# Mutational analysis of a minibinder against phosphomannomutase

The target is phosphomannomutase from Babesia bovis.

Target sequence: MVRQMLIFDMDGTLTDPVQVINNDVKDILRRCKRKNFEIAVVSGSKYEKIKGQLNDGFIDEFDYVFSENGTQVYVKNVLVKSLDITEAIPETKLRKMVEFCLRYIADLDIPTKRGTFIEHRKSLINICPPGRNCSMVDRRRFVEYDSIHHVRQKLIQVLKSQFDSDDCPLSFVAGGQISIDVYPKAWSKSIALSHIGKCDVIHFFGDNTREGGNDFEIYNHPDVIGHTVTGYKDLVNQLEELLAKS

Starting binder sequence: EEEVRVNISKLGLDDDDDDDDEAIARYYPDDDDPDFITVDVYYNGKWEIVLYADIDDDYDDFFDIYDNLKIR

Structure prediction before any mutation:
């Protein structure tokens, strides 16, 4: 039996950003499943966001859900694998980075500082200069300040110079509007492929597939047939063509 | 939760005609997970969720989209 899989990015591919999935996408994915394709979604987002956008239980149609870039693996909506950042970064490096960030933030001249400046998530460390529990008003003030003073970009540069290394390669990127995310460089969406086993044909659909884009690695993976889409309407058209050929 | 008039033509709920693509929307935090924000619209006798966002990661995209839906 030929095993075929369709892997989709979420925002910009299955959905417009922050929007729930359109019924036309639901319908064509059901047609793909009737043609014996397995379907999976991979996203940098938390599982709960993916579930909310795949509304009305549509997430149950997915054979695999790869949340947080595939560090959290759901099979038939059961969490079966969870990578933990404390397993990827030595404790001494984590501690020194946290200590550095606390001192750095203490010295920052920014409009507001509240609490939860550093959050250990399972798959990343979130560093938030104003604090994650700041109000919506405080968030807006920091966003305006950051657009002028580049607080996060400067901190990213300093973190890269001190903590990125060949023996522990790390990514430091803007996390949303008010924070920075830190995670192993190897934790791109392509790690999702390690959890699907032997598969005869794998298709990937994504919108950010150019070098430097978050879909680049999985799109260019040698085991994958990559497809670039310009949104969910283009995805539907491409899947219609794929189904007409099979 | 706040109730406002919105244009739903861009949401893919009503493909027939743009003339009467007006609906009442509600913006509120997700009751099950306070880290998320939802917008639903009253459409065909039901409330339908149309936007679902992480308050930390999606803030600009959410409010840019939501503010553009509102009818003044």
């Amino acid at each position: 039996m030929v095993r075929q899989m369709l892997i989709f990015d979420m925002d910009g591919t299955l959905t417009d950003p922050v929007q729930v999935i359109n019924n036309d996408v639901k319908d064509i994915l059901r047609r793909c499943k009737r043609k014996n394709f397995e379907i999976a979604v991979v996203s940098g987002s938390k599982y709960e966001k993916i579930k909310g956008q795949l509304n009305d239980g549509f997430i149950d149609e997915f054979d695999y859900v790869f949340s947080e870039n595939g560090t959290q693996v759901y099979v038939k909506n059961v969490l079966v694998k969870s990578l933990d950042i404390t397993e990827a970064i030595p404790e001494t490096k984590l501690r020194k980075m946290v200590e550095f960030c606390l001192r750095y933030i203490a010295d920052l001249d920014i409009p507001t500082k509240r609490g939860t400046f550093i959050e250990h998530r399972k798959s990343l460390i979130n560093i938030c200069p104003p604090g994650r529990n700041c109000s919506m008003v405080d968030r807006r003030r920091f966003v305006e300040y950051d657009s002028i003073h580049h607080v996060r970009q400067k901190l990213i540069q300093v973190l890269k110079s001190q903590f990125d290394s060949d023996d522990c390669p790390l990514s430091f990127v803007a996390g949303g509007q008010i924070s920075i995310d830190v995670y192993p460089k190897a934790w791109s969406k392509s790690i999702a492929l390690s959890h699907i086993g032997k598969c005869d044909v794998i298709h990937f659909f994504g919108d950010n597939t150019r070098e430097g884009g978050n879909d680049f690695e999985i799109y260019n993976h040698p085991d994958v047939i990559g497809h670039t889409v310009t949104g969910y309407k283009d995805l539907v058209n491409q899947l219609e063509e794929l189904l007409a050929k099979s | 939760e706040e109730e406002v008039r919105v244009n739903i033509s861009k949401l893919g709920l009503d493909d027939d005609d743009d003339d009467d693509d007006e609906a009442i929307a509600r913006y509120y935090p997700d009751d099950d997970d306070p880290d998320f924000i939802t917008v639903d619209v009253y459409y065909n006798g039901k409330w339908e969720i149309v936007l679902y966002a992480d308050i930390d990661d999606d803030y600009d995209d959410f409010f840019d989209i939501y503010d553009n839906l509102k009818i003044r």

All structures and binding effects described here are computed predictions, not laboratory measurements.

1. The first candidate is Y52S+D56L+Y59K+D61W. In the binder, Tyr52 pairs its strand backbone with target Val18, loop residue Asp56 forms a salt bridge with target Arg132, and helical Tyr59 lies against target Met136, Arg139 and Gln177. Binder Asp61 grazes target Pro17 and Val18. Predicted binding is far weaker. No reliable pose emerges, plausibly because two aromatic surfaces and a salt bridge disappear together.

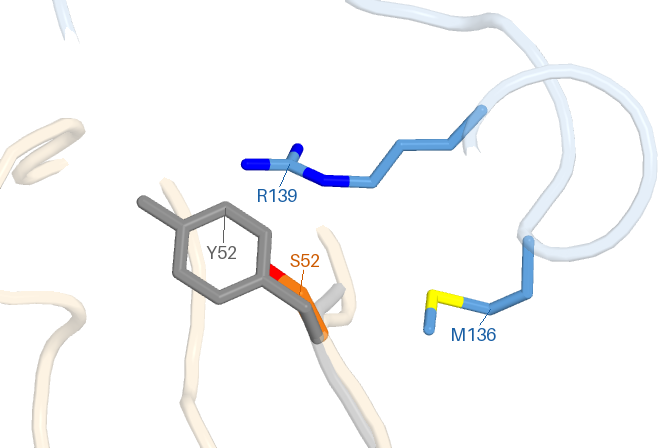
Y52S near target Met136 and Arg139, with the old binder overlaid on the new pose (old side chain gray, new orange, target residues blue). Throughout, dashed lines are the polar contacts of just the one model drawn; the discussion ignores those that don't recur across predictions.

2. D57E+D61I alters two binder aspartates with marginal contacts, Asp57 to target Arg121 and Asp61 to target Pro17 and Val18. Predicted affinity is essentially unchanged, and the parent sequence stays. Ile61 settles against target Pro17 and hydrogen bonds appear elsewhere, but losing the bridge from binder Asp54 to target Lys46 may offset these gains.

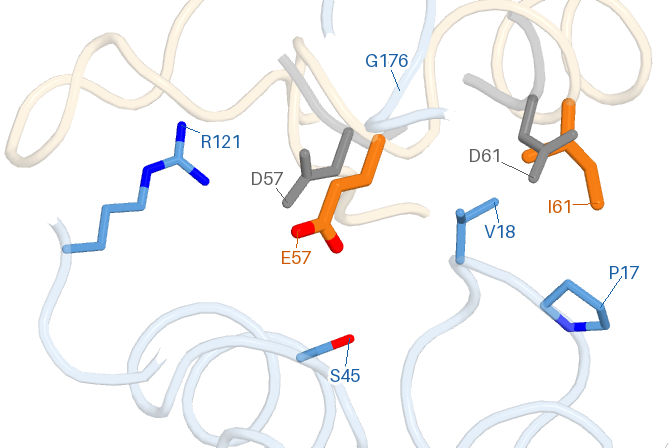
D57E+D61I with target Pro17, Val18, Ser45, Arg121 and Gly176.

3. In E22D+L51M+Y52R+Y66F, the interface residues replaced are Leu51, against target Val18 and Gln19, and Tyr52, against target Lys49 and Gly52. The set is predicted to be tolerated but is not adopted. Met51 makes only light contact, while Arg52 retains the pairing with target Val18 and hydrogen-bonds to the backbone of target Glu48. Because strand pairing uses main-chain atoms, it can probably survive some side-chain variation.

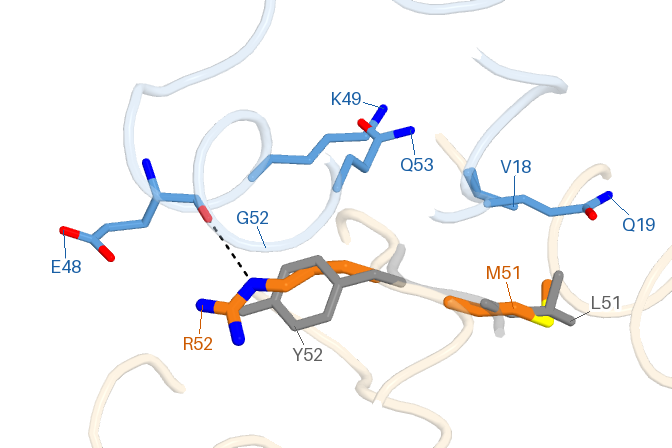
L51M+Y52R with target Val18, Gln19, Glu48, Lys49 and Gly52.

4. G12T+V50L+I55D+D60L changes Val50, whose backbone pairs with target Val20, and helical Asp60, which hydrogen-bonds to target Gln177. In the binder's loops, Gly12 skims target Asn22 and Ile55 lacks a steady partner. Predicted affinity falls sharply, and the binder cannot be placed with confidence. Leucine cannot supply the aspartate's hydrogen bond and favors strands less than valine does, although no single cause is isolated.

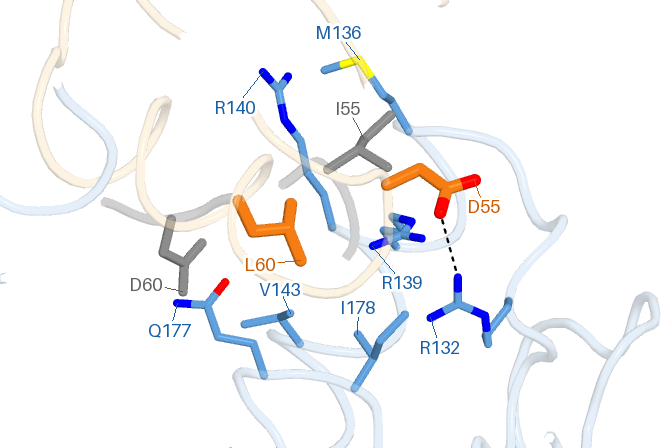
I55D+D60L with target Arg132, Met136, Arg139, Arg140 and Gln177.

5. I49V+I65F modifies two lightly engaged residues: strand residue Ile49, near target Val20 and Asn55, and helical Ile65, near target Pro17 to Gln19. Predicted binding is about the same, so the parent sequence stands. Phe65 rests on target Gln19, but Val49 remains marginal, and lost contacts with target Lys46, Glu48 and Arg132 may cancel any benefit.

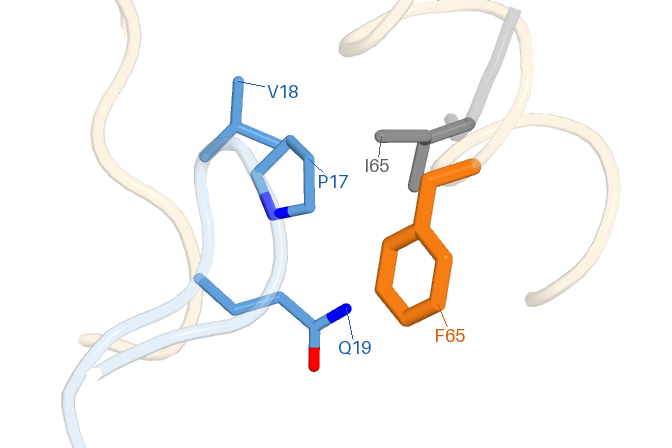
I65F with target Pro17, Val18 and Gln19.

6. I49L+I55Q again replaces Ile49, at the edge of target Val20, along with the unengaged Ile55. Predicted binding is stronger, and this candidate becomes the parent sequence. Leu49 now packs against target Val20, whereas Gln55 finds no steady partner. Leucine's shape probably reaches this hydrophobic neighbor better than the β-branched isoleucine or valine, though a contribution from Gln55 cannot be excluded.

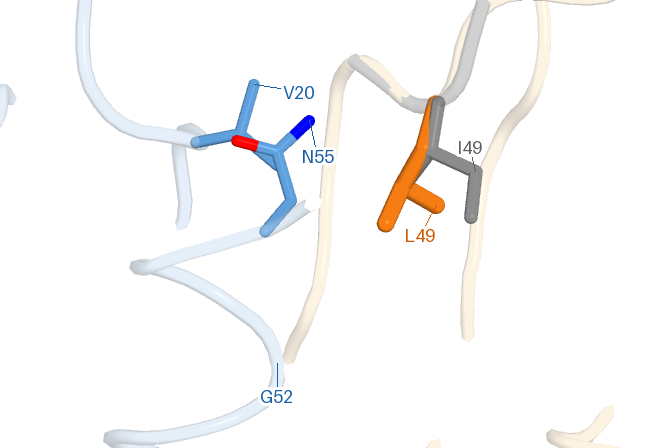
I49L with target Val20, Gly52 and Asn55.

7. F36K+F62R+F63L+I65M removes Phe36, a strand residue lying across target Glu48 and Lys49. In the binder's helix, Phe62 grazes target Val18, Ile65 meets target Pro17, and Phe63 has no lasting contact. The combination is predicted to be severely damaging and yields no dependable pose. Replacing two aromatic rings with positive charges may disturb both the interface and the binder's own packing.

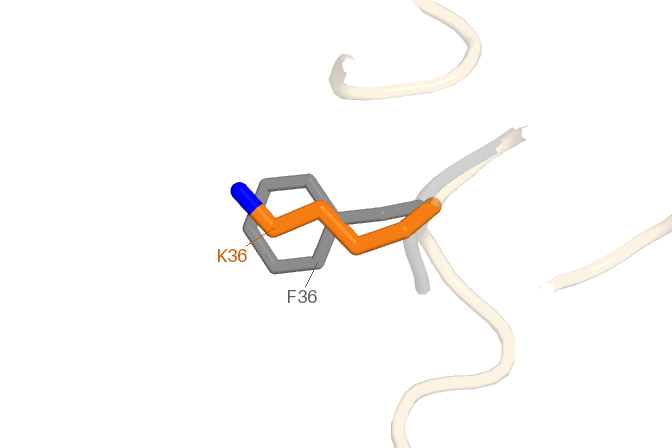
F36K, with the old binder overlaid on the new pose.

8. Y27A+D33H changes Tyr27, a strand residue without steady target contact, and Asp33, a loop residue just touching target Glu48. Predicted affinity rises, and both mutations are carried forward. His33 packs against that glutamate, and binder Asp64 gains a salt bridge to target Arg140. Removing a negative charge beside an acidic residue is a plausible explanation, but the two mutations are not tested separately.

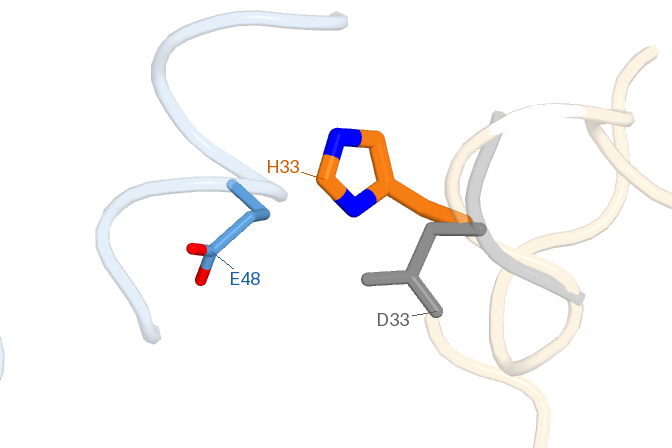
D33H with target Glu48, the old binder overlaid on the new pose.

9. Y28E+V39L+D40R+D57E alters three strand positions with no regular target contact, plus Asp57, which now bridges target Arg121 and Arg132. Predicted binding is slightly stronger, making this the parent sequence. Glu57 keeps the Arg121 bridge and reaches target Gly176, although it approaches the like-charged target Asp181. Binder Asp56 gains bridges to target Arg132 and Arg139, and binder Asp60 bonds to target Gln177, while binder Asp54 and Asp64 lose their bridges. This exchange may explain the small gain; D57E accompanies no improvement in candidate 2.

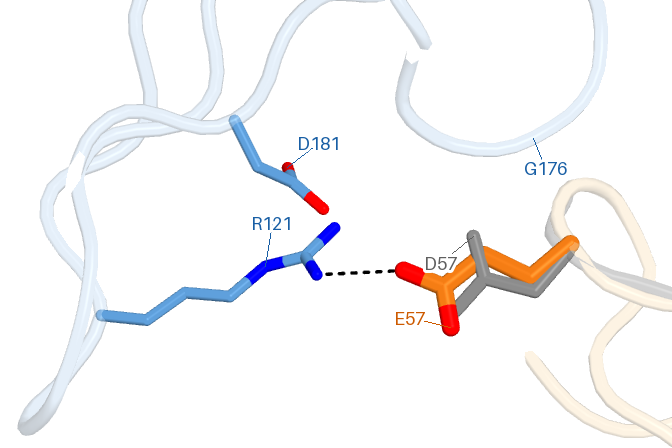
D57E with target Arg121, Gly176 and Asp181, the old binder overlaid on the new pose.

10. E22T+I65V replaces Glu22, which has no steady partner, and Ile65, which brushes target Pro17 to Gln19. Predicted affinity holds level, and neither mutation is kept. Val65 makes the same faint contacts, suggesting that this helix position contributes little.

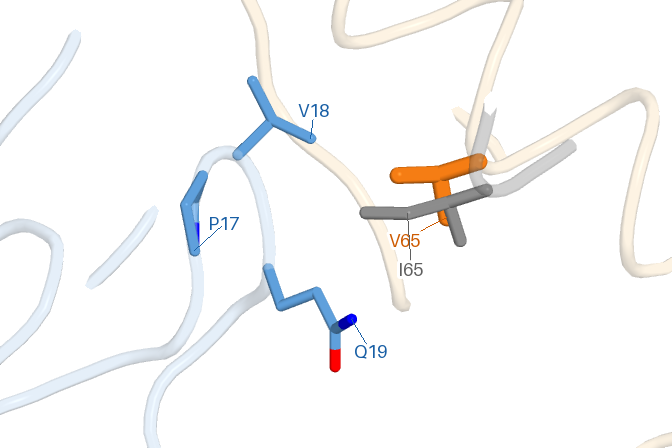
I65V with target Pro17, Val18 and Gln19.

11. H33D+F36D+E57D+K70E restores two earlier aspartates and adds two further acids. His33 contacts target Glu48, Phe36 covers target Lys46, Glu48 and Lys49, Glu57 bridges target Arg121, and binder Lys70 is unengaged. Predicted binding is much weaker. Asp33 and Asp36 both bridge target Lys46, but Asp33 sits near the negative Glu48 of the target, and binder Asp57 lacks the arginine bridge. The new ion pairs apparently cannot compensate for lost aromatic packing and added repulsion.

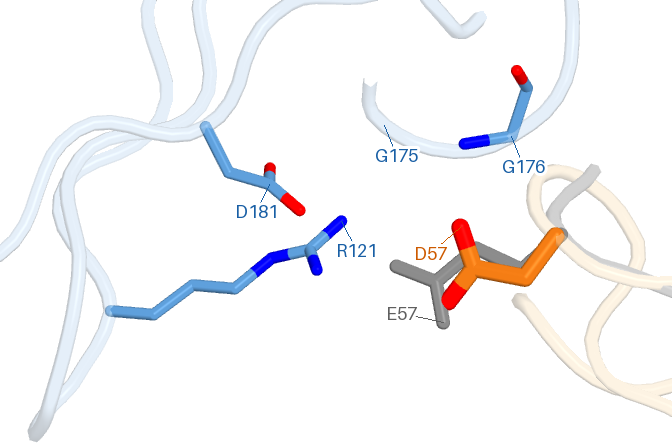
E57D with target Arg121, Gly175, Gly176 and Asp181.

12. D14K+L51F+Q55I+I65V changes Leu51, which lies on target Val18 and Gln19, and three peripheral residues: Asp14 near target Asn23, Gln55 near target Met136 and Arg139, and Ile65 near target Pro17 to Gln19. The mutations are predicted to be tolerated, without displacing the parent sequence. Lys14 bridges target Asp24 and Ile55 meets target Met136, but Phe51 packs only against target Gln19. Reduced coverage of target Val18 may balance the additions.

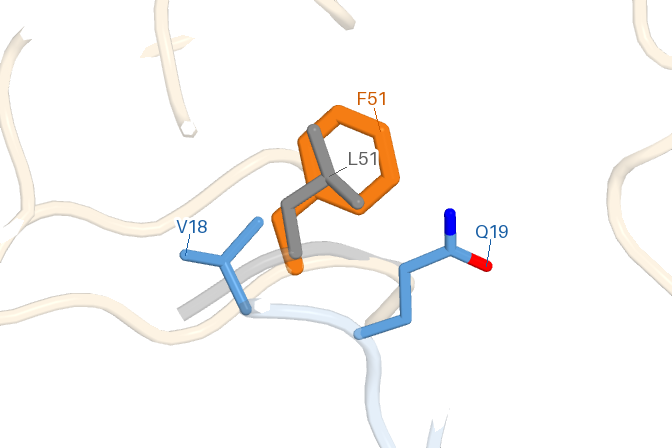
L51F with target Val18 and Gln19.

13. Q55E+D56T affects adjacent loop residues. Gln55 is marginal, whereas Asp56 bridges target Arg132 and Arg139 and hydrogen-bonds to the backbone of target Gln177. Predicted affinity falls. Thr56 makes only a backbone hydrogen bond to target Arg132, and Glu55 has no steady contact, suggesting that a negative charge moved one position along cannot serve the same arginines.

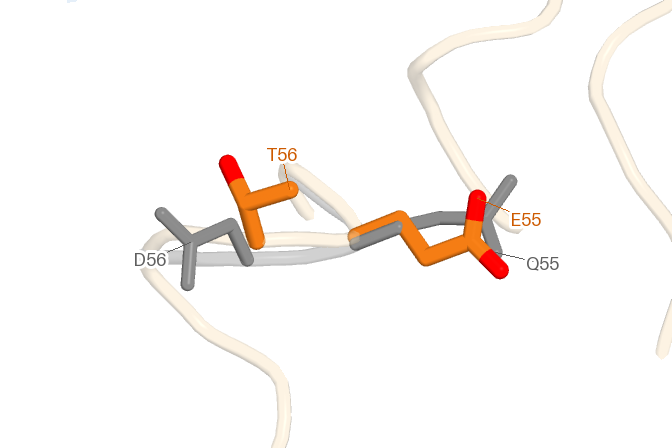
Q55E+D56T, with the old binder overlaid on the new pose.

14. D61I+N68K lies in the binder's helix, where Asp61 now rests on target Val18 and Asn68 has no persistent contact. Predicted binding is far weaker, with no trustworthy pose. The contacts do not explain this. Since D61I is tolerated in candidate 2, Lys68 or the altered sequence background may be responsible.

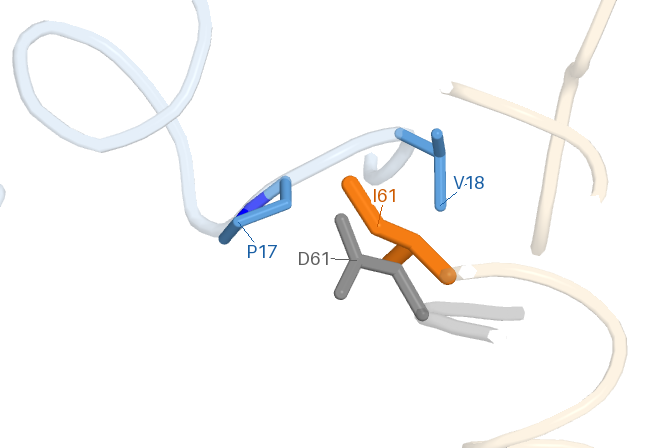
D61I with target Pro17 and Val18.

15. D56E+D60N lengthens Asp56, the partner of target Arg132 and Arg139, and neutralizes Asp60, the partner of target Gln177. The pair is predicted to be highly damaging, leaving the binder's placement uncertain. This arginine-rich region may require both precise reach and sufficient negative charge, although either mutation could dominate.

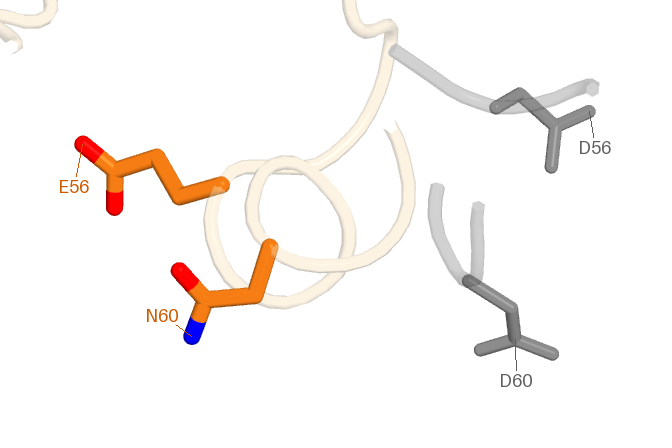
D56E+D60N, with the old binder overlaid on the new pose.

The best design overall is candidate 9, which carries Y27A+Y28E+D33H+V39L+D40R+I49L+I55Q+D57E. Its predicted binding is far stronger than that of the starting binder, and its interface is modelled with moderate confidence.

Final binder sequence: EEEVRVNISKLGLDDDDDDDDEAIARAEPDDDHPDFITLRVYYNGKWELVLYADQDEDYDDFFDIYDNLKIR

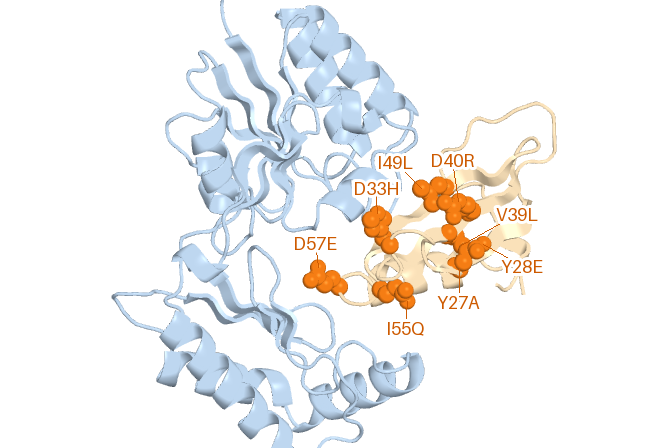
The final complex, with the target pale blue, the binder pale orange and side chains that differ from the start as orange spheres.

The predictions favor a binder strand whose backbone pairs with target Val20 and Val18 through positions 50 and 52, supported by hydrophobic packing from binder Leu49, Leu51 and Ala53. Beside it, they favor an aromatic Phe36 over target Lys46, Glu48 and Lys49, with histidine rather than an acid at binder position 33.

They also favor an acidic loop and helix start: Asp56 facing target Arg132 and Arg139, Glu57 facing target Arg121, Asp58 facing target Lys49, and Asp60 bonding to target Gln177. Binder Tyr59 adds aromatic packing on target Met136 and Arg139 and a hydrogen bond to target Arg140. Binder positions 51 and 65 accept several hydrophobic side chains. The changes to avoid, each inferred from combined mutations, are a charge at position 36, replacement of Asp56 or Asp60 even by similar residues, and positive charges at the helix positions 59, 62 and 68.